The target was a bacterial YgiT-type zinc finger domain-containing protein.

Target sequence: MICDVCGQGNARIRFLSRSYGKGETLLVIENVPVVSCPDCGESYLTAETLHQIDRIKRERKTLSVERPVEVATFA

Starting antibody Fv, numbered sequentially along each chain: VH: QVQLVQSGAEVKKPGASVKVSCKASGYTFTKYDMEWVRQAPRQGLEWMGEIDPKRGTTRLNQKFKDRVTMTRDTSTSTVYMELSSLRSEDTAVYYCARYDDIEGFAYWGQGTLVTVSS VL: DIVMTQTPLSLSVTPGQPASISCRSSQSLFSDNYGFNLYWYLHKPGQPPQLLIYEIFIRFSGVPDRFSGSGSGTDFTLKISRVEAEDVGVYYCMQDNEDSATFGGGTKVEIK

The two are predicted to dock like this:
């Protein structure tokens, strides 16, 4: 696919788990499509993906499941 | 309707302390962190820190951590920022802003001018 | 700490003409593991800052569509397609991460 940064046609999608927010509002979104270009080394999210992330954040009660997480603090 | 109302302007001498209040209304006070941002004359915006109103815990900009205390009173839905050992360079407008993990600092108080002069 | 550098420091714009403001971060705001946020604010004298753009390009409620944001990595841009008198003020970018928030130095926009 075309890289929006350098214009080369070798960009591809990687699917990543990414964290958003902090503390008790921490949200993990799995399978986020990230565009990566091997020619220029840039990675980015498309506008469509950013809008979908915004929607997931706003509707997190219905679009996500709660799972317990162990939290350790480095002393 | 989200509203943040701050205490009035203050004039202080060097070495004194100032405590600015920010009263919140129109939302569940304990669900959102509160941020403090200041702007000195002819300077940009500077983040000072935040308080979690549910827990009372804070995260402070390293620059201020020895002189800033942030507290809250959940019964009045009010947060406080106290800056001690005031210097002339602390003359600034101080803002509170509600943190939202989607929109960031979308709702701000009206600002409180603190003037430090001999 | 992430430093946000804005250019230009000021703009004089003829009414109805476009304006473009750049913001550059000292390190990439893209991460495989964490979603950093990039915001644009307008600060008019005597008023608190107003949120214009969040998530690089999403307009806050009530913000006119003449404002648009773009960018990735370290380079971000706010564009005003047609500057109006009400757009006068100082524009700030801001990054927000897990531990802190950092504002750019500001870009003053004036009508000439």
């Amino acid at each position: 696919m075309i890289c929006d940064v350098c214009g080369q046609g070798n960009a591809r999608i990687r699917f990543l788990s990414r964290s958003y927010g902090k503390g008790e509002t921490l949200l993990v979104i799995e399978n986020v499509p990230v565009v990566s270009c091997p020619d220029c080394g840039e990675s980015y999210l498309t506008a469509e993906t950013l809008h979908q992330i915004d929607r997931i954040k706003r509707e997190r009660k219905t679009l996500s499941v709660e799972r317990p997480v162990e939290v350790a603090t480095f002393a | 309707q989200v509203q943040l109302v701050q205490s009035g302007a203050e004039v202080k001498k060097p070495g004194a302390s100032v405590k600015v209040s920010c009263k919140a209304s129109g939302y569940t006070f304990t669900k959102y962190d509160m941020e403090w941002v200041r702007q000195a004359p002819r300077q940009g915006l500077e983040w000072m820190g935040e308080i979690d109103p549910k827990r009372g815990t804070t995260r402070l900009n390293q620059k201020f951590k020895d002189r800033v205390t942030m507290t809250r009173d959940t019964s009045t839905s009010t947060v406080y920022m106290e800056l001690s050992s005031l210097r002339s360079e602390d003359t600034a407008v101080y803002y509170c802003a509600r943190y939202d993990d989607i929109e960031g600092f979308a709702y701000w108080g009206q600002g409180t001018l603190v003037t430090v002069s001999s | 700490d992430i430093v946000m550098t804005q250019t230009p420091l000021s703009l004089s714009v003829t009414p109805g003409q476009p304006a473009s403001i750049s913001c550059r971060s000292s390190q990439s705001l893209f991460s495989d593991n964490y979603g950093f946020n990039l915001y644009w604010y307008l600060h008019k004298p005597g008023q608190p800052p107003q949120l214009l753009i969040y998530e690089i390009f999403i307009r806050f409620s009530g913000v006119p569509d003449r404002f648009s944001g773009s960018g990735s990595g370290t380079d971000f841009t706010l564009k005003i397609s047609r500057v109006e008198a009400e757009d006068v003020g100082v524009y700030y970018c801001m990054q927000d991460n897990e531990d802190s928030a950092t504002f750019g130095g500001g870009t003053k926009v004036e009508i000439k």

All structures and outcomes below are computed predictions, and none has been tested by experiment.

## Trial 1: heavy D33Y

What heavy D33Y produced was tighter predicted binding. In CDR-H1, the aspartate had only grazed target K22, whereas the tyrosine packed against target K22 and G23. Nearby, heavy E35 gained a salt bridge to that lysine, and heavy K31 and Y32 settled onto target T25. An uncharged side chain against the lysine's aliphatic stem may have helped seat the loop. The mutation was carried forward.

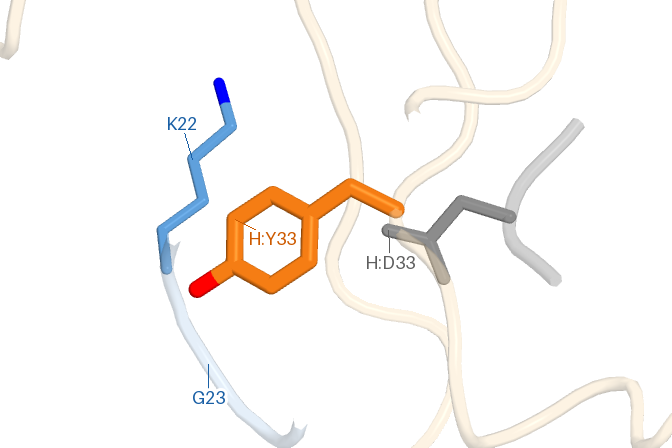
Heavy D33Y beside target K22 and G23, with the old side chain gray, the new one orange and target residues blue. The close-ups each come from a single predicted structure, whose polar contacts are dashed; the discussion ignores those that don't recur across predictions.

## Trial 2: light Y34F

Light Y34F gave no appreciable change in predicted binding. This CDR-L1 residue lost its hydrogen bond to the backbone of target G21 and its packing on Y20, but still contacted target R18 and S19. The hydroxyl appeared dispensable, and the running best stayed as it was.

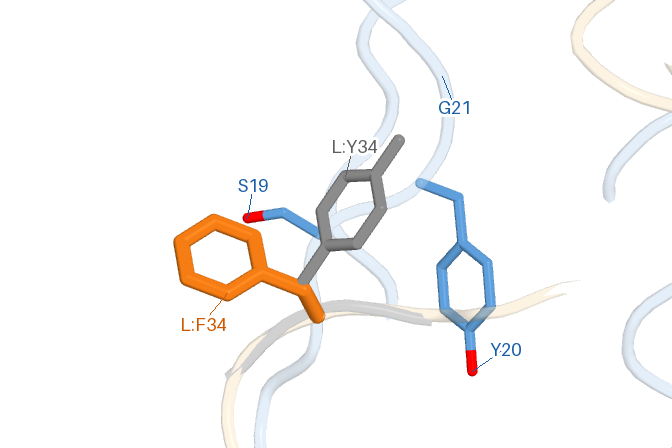
Light Y34F beside target S19, Y20 and G21.

## Trial 3: heavy Y33V

Swapped into the running best, heavy Y33V did little to alter modelled binding. Valine gave up target G23 but still packed against target K22, which gained a salt bridge from light D96. Nonpolar contact with the lysine may therefore have mattered more than an aromatic ring. Tyrosine was retained.

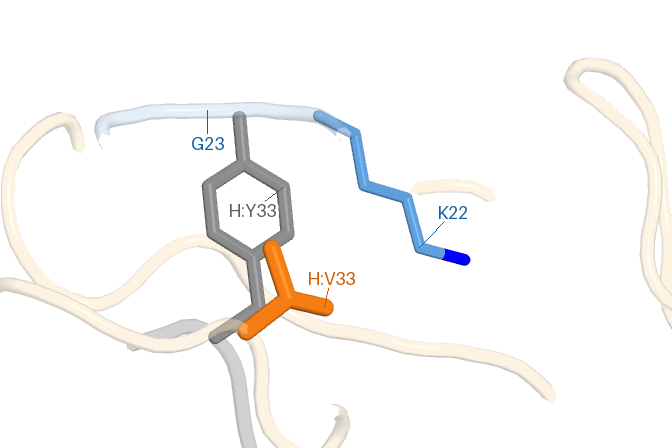
Heavy Y33V with target K22 and G23.

## Trial 4: light F30L

After light F30L, the binder showed a large loss in predicted affinity relative to the running best. The CDR-L1 phenylalanine had rested on target V34, S43 and Y44; leucine kept the last two and reached L45, but lost V34. Light D32 also lost its contacts with target R14 and L16, suggesting that the ring helped position the surrounding loop. The mutation was dropped.

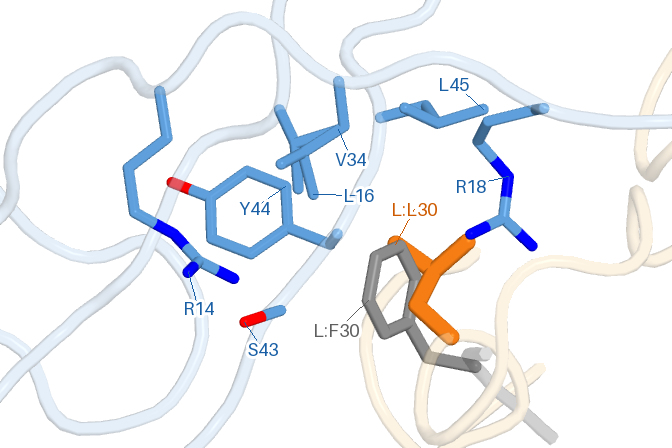
Light F30L among target R14, L16, R18, V34, S43, Y44 and L45.

## Trial 5: heavy D101E and light F36D

Applied to the running best, heavy D101E and light F36D together favored predicted binding. In CDR-H3, the glutamate did what the aspartate had done, packing on target T25, making a backbone hydrogen bond to K57 and pairing with R60. Light position 36, in CDR-L1, only brushed target R18 before and after, while light Y54 gained packing against target D54.

These contacts hardly explained the gain. A longer reach toward one arginine or a negative charge near the other might have helped, but neither mutation was tested alone. Both were carried forward.

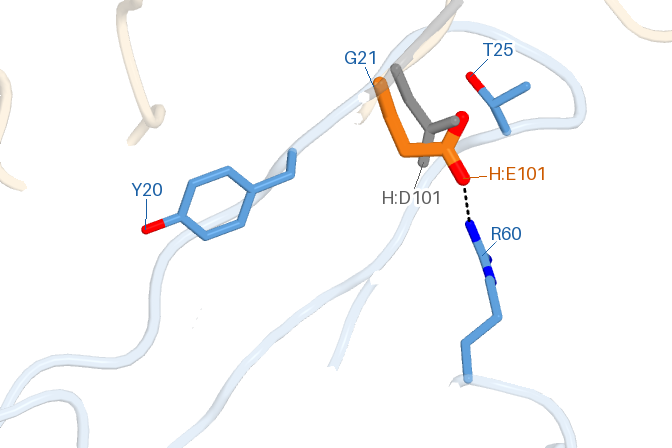
Heavy D101E with target Y20, G21, T25 and R60.

## Trial 6: light D32E

After light D32E, the binder was expected to bind much as before. The longer CDR-L1 acid preserved the salt bridge to target R14 but no longer packed on L16, so that packing seemed a minor contribution. Aspartate stayed.

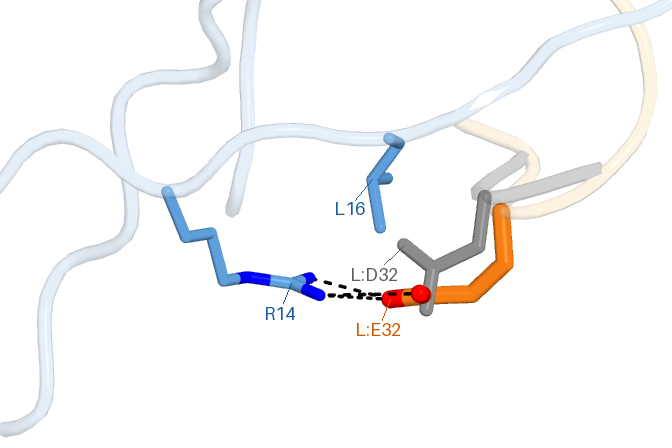
Light D32E beside target R14 and L16.

## Trial 7: heavy Y99Q

Heavy Y99Q produced weaker predicted binding. The CDR-H3 tyrosine had covered target G21 and K22, whereas glutamine reached only K22, and light Y54 stopped packing on target D54. A broad ring can lie against the backbone exposed at a glycine, which a flexible amide probably did less well. Tyrosine was kept.

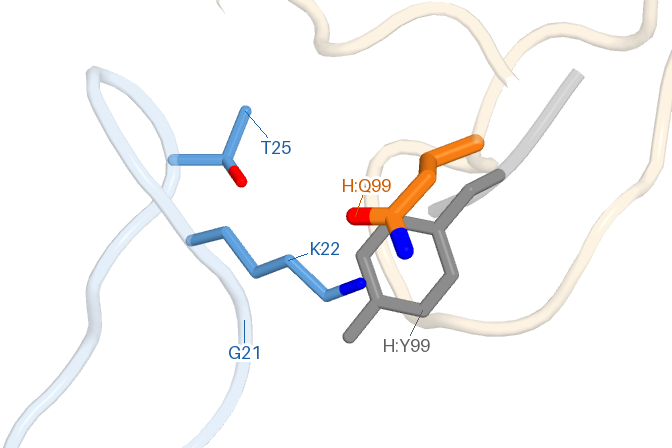
Heavy Y99Q with target G21, K22 and T25.

## Trial 8: light F30P

Light F30P made a far worse binder in the prediction. Proline touched target R18 and L45 but left V34, S43 and Y44, and light D32 again lost target R14 and L16. Proline offers little surface and restricts the backbone, either of which could have unsettled CDR-L1. It was not adopted.

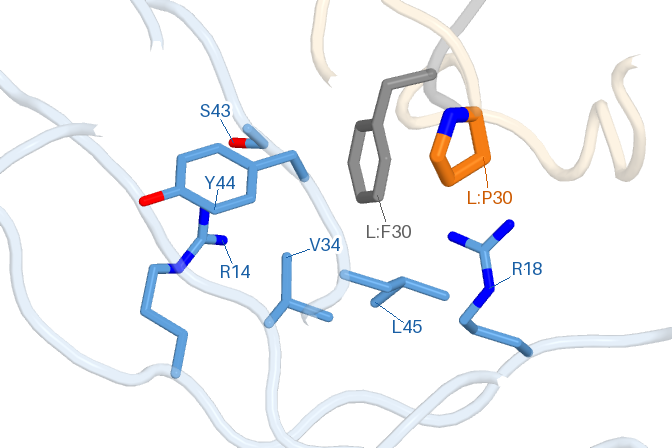
Light F30P among target R14, R18, V34, S43, Y44 and L45.

## Trial 9: light F57I

Introduced into the running best, light F57I boosted computed binding. Both side chains packed from CDR-L2 against A47, L50 and H51 on the target helix, and the one added contact was between framework residue light S72 and target Y44. The smaller hydrophobic residue may have let the light chain sit closer. The mutation was carried forward.

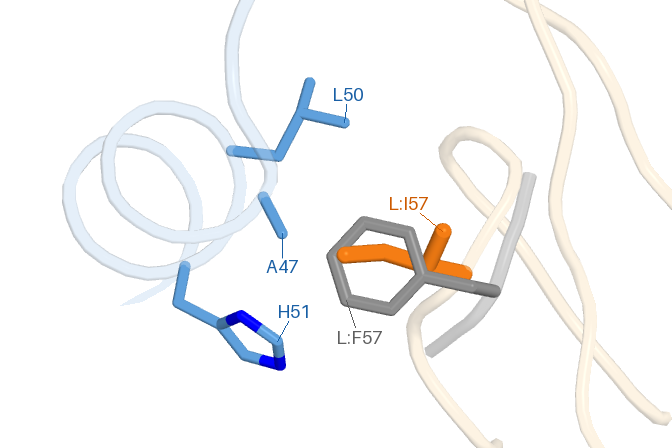
Light F57I against target A47, L50 and H51.

## Trial 10: heavy E101F

After heavy E101F, the binder lost predicted affinity relative to the running best. Phenylalanine packed against target T25, K57 and R60, but the salt bridge to R60 and the backbone hydrogen bond to K57 disappeared. Nonpolar bulk apparently could not replace polar bonds at this basic patch, and glutamate remained.

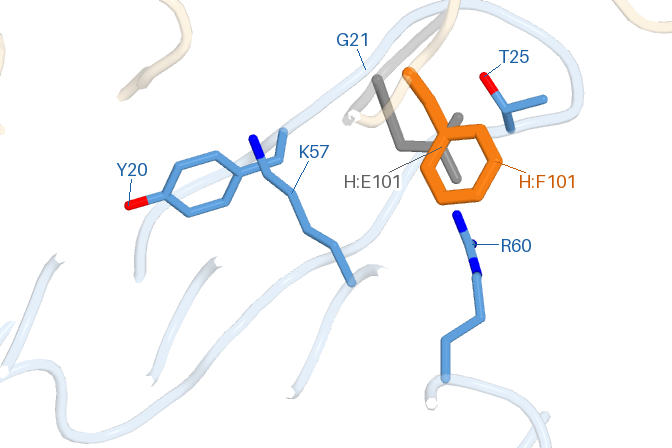
Heavy E101F with target Y20, G21, T25, K57 and R60.

## Trial 11: light D36E

Applied to the running best, light D36E was essentially neutral for modelled binding. By this stage light D36 formed a salt bridge with target R18, and glutamate made the same pairing. The flexible arginine presumably accommodated either length. Aspartate was retained.

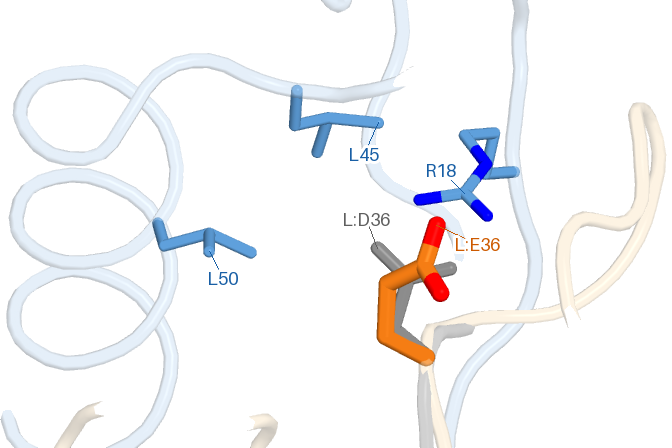
Light D36E with target R18, L45 and L50.

## Trial 12: light S31E and G35Q

After light S31E and G35Q, both in CDR-L1, the binder was predicted to bind more loosely. Light E31 preserved the backbone hydrogen bond to target R18, but light Q35 traded glycine's backbone pairing with target S19 for packing on Y20. Light F30 also slipped off target Y44, and light E55 approached the like-charged target D54. The lost pairing was a plausible cause, although the two mutations could not be separated. Neither was kept.

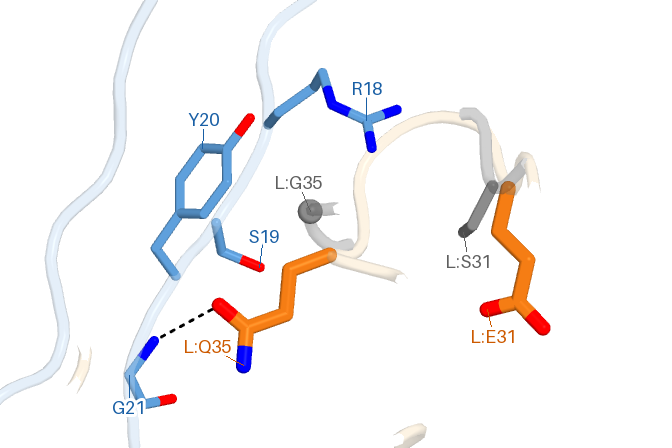
Light S31E and G35Q along target R18, S19, Y20 and G21.

## Trial 13: heavy E101Q

What heavy E101Q yielded was weaker computed binding. Glutamine kept the contacts with target T25 and K57 and added G21, but lost the salt bridge to R60. Because it is nearly the size of glutamate, this comparison pointed to charge more cleanly than phenylalanine had. The acid stayed.

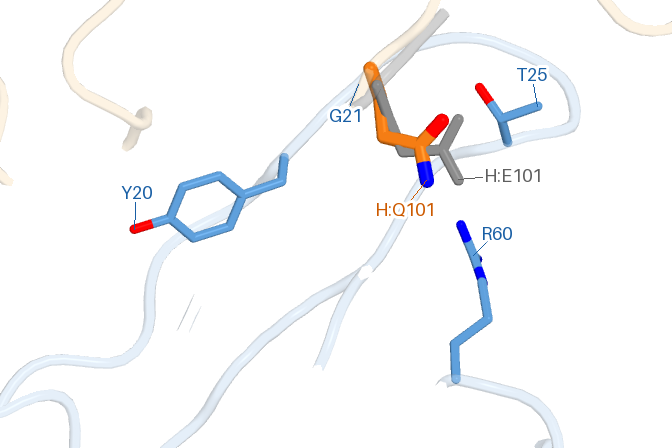
Heavy E101Q with target Y20, G21, T25 and R60.

## Trial 14: light E55D

Light E55D brought no real change in predicted binding. Either CDR-L2 acid formed a salt bridge with target K57, suggesting some latitude in length. The running best kept glutamate.

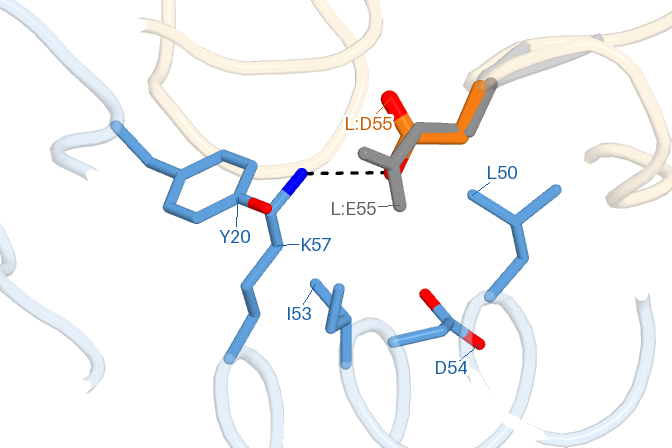
Light E55D among target Y20, L50, I53, D54 and K57.

## Trial 15: light Y34T

Swapped into the running best, light Y34T left modelled binding about the same. Tyrosine had made a backbone hydrogen bond to target R18 and packed on S19, while threonine scarcely reached either. Light N33 gained a backbone hydrogen bond to target S19, which may have compensated. The mutation was not carried forward.

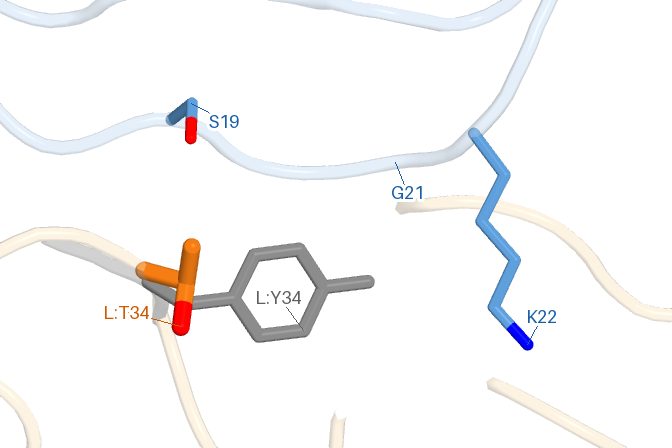
Light Y34T near target S19, G21 and K22.

## Trial 16: heavy Y33W and light F30K

After heavy Y33W and light F30K, predicted affinity fell below that of the running best. Tryptophan still packed on target K22, but light K30 kept only target S43, abandoning V34, Y44 and L45. Salt bridges from heavy R55 to target E24 and from light D96 to target K22 also broke. Earlier replacements of light F30 made the lysine the likelier cause, though the tryptophan could have contributed. Both were discarded.

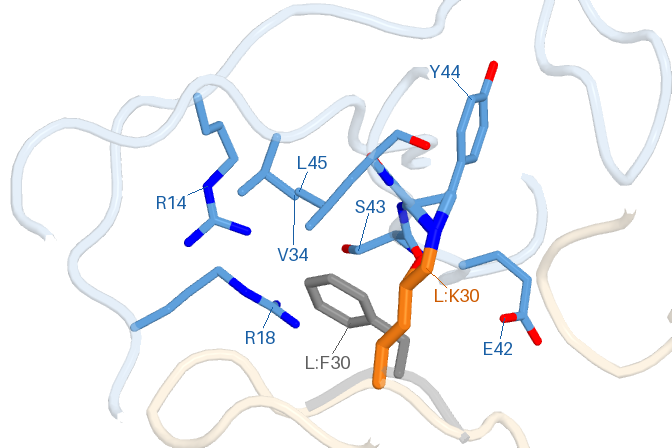
Light F30K among target R14, R18, V34, E42, S43, Y44 and L45.

## Trial 17: heavy Y32E and light G35R

After heavy Y32E and light G35R, the binder was expected to bind more loosely. In CDR-H1, glutamate largely lost the tyrosine's contact with target T25. Light R35 preserved the backbone pairing with target S19 and packed on Y20, but brought a positive charge close to target K22. Lost packing, repulsion or both could have been responsible, and neither mutation was kept.

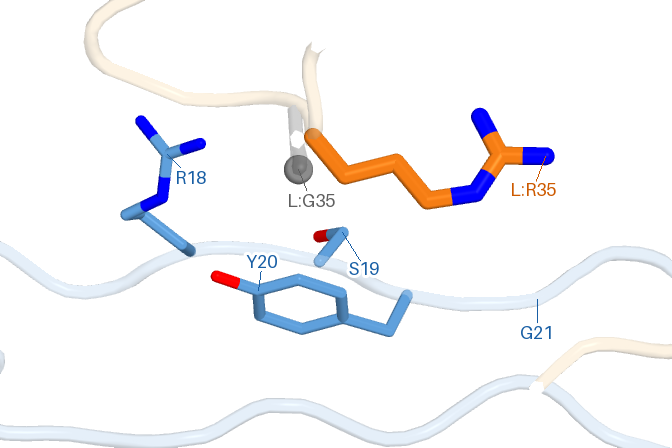
Light G35R along target R18, S19, Y20 and G21.

## The final design and the target's preferences

The best design was the one from trial 9, carrying heavy D33Y and D101E with light F36D and F57I. Its predicted binding was far better than that of the start, and its interface was modelled with confidence.

Final sequence: VH: QVQLVQSGAEVKKPGASVKVSCKASGYTFTKYYMEWVRQAPRQGLEWMGEIDPKRGTTRLNQKFKDRVTMTRDTSTSTVYMELSSLRSEDTAVYYCARYDEIEGFAYWGQGTLVTVSS VL: DIVMTQTPLSLSVTPGQPASISCRSSQSLFSDNYGDNLYWYLHKPGQPPQLLIYEIIIRFSGVPDRFSGSGSGTDFTLKISRVEAEDVGVYYCMQDNEDSATFGGGTKVEIK

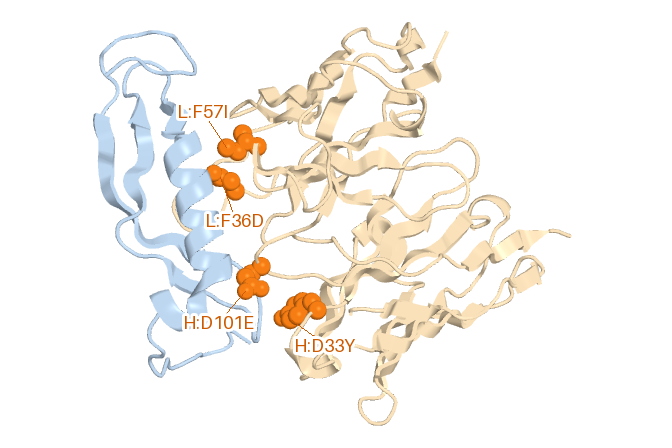
The final complex, with the target pale blue, the binder pale orange and side chains that differ from the start as orange spheres.

The predictions favored acids opposite the target's basic residues: heavy E101 at R60, and light D32, D36 and E55 at R14, R18 and K57, respectively. Either acid served at those three light positions. Target K22 was ringed by heavy E35, heavy E50 and light D96, with packing from heavy Y99 and from heavy position 33, where tyrosine and valine did about equally well.

For packing elsewhere, they favored phenylalanine at light 30, the most sensitive position tested, against target V34 and S43 to L45, and isoleucine over phenylalanine at light 57 on the target helix. Light 34 tolerated phenylalanine or threonine. The predictions argued against removing the ring at light 30 or heavy 99 and against neutralizing heavy 101. Less certainly, since it was changed only alongside other positions, they disfavored a large side chain in place of light G35, whose backbone paired with target S19.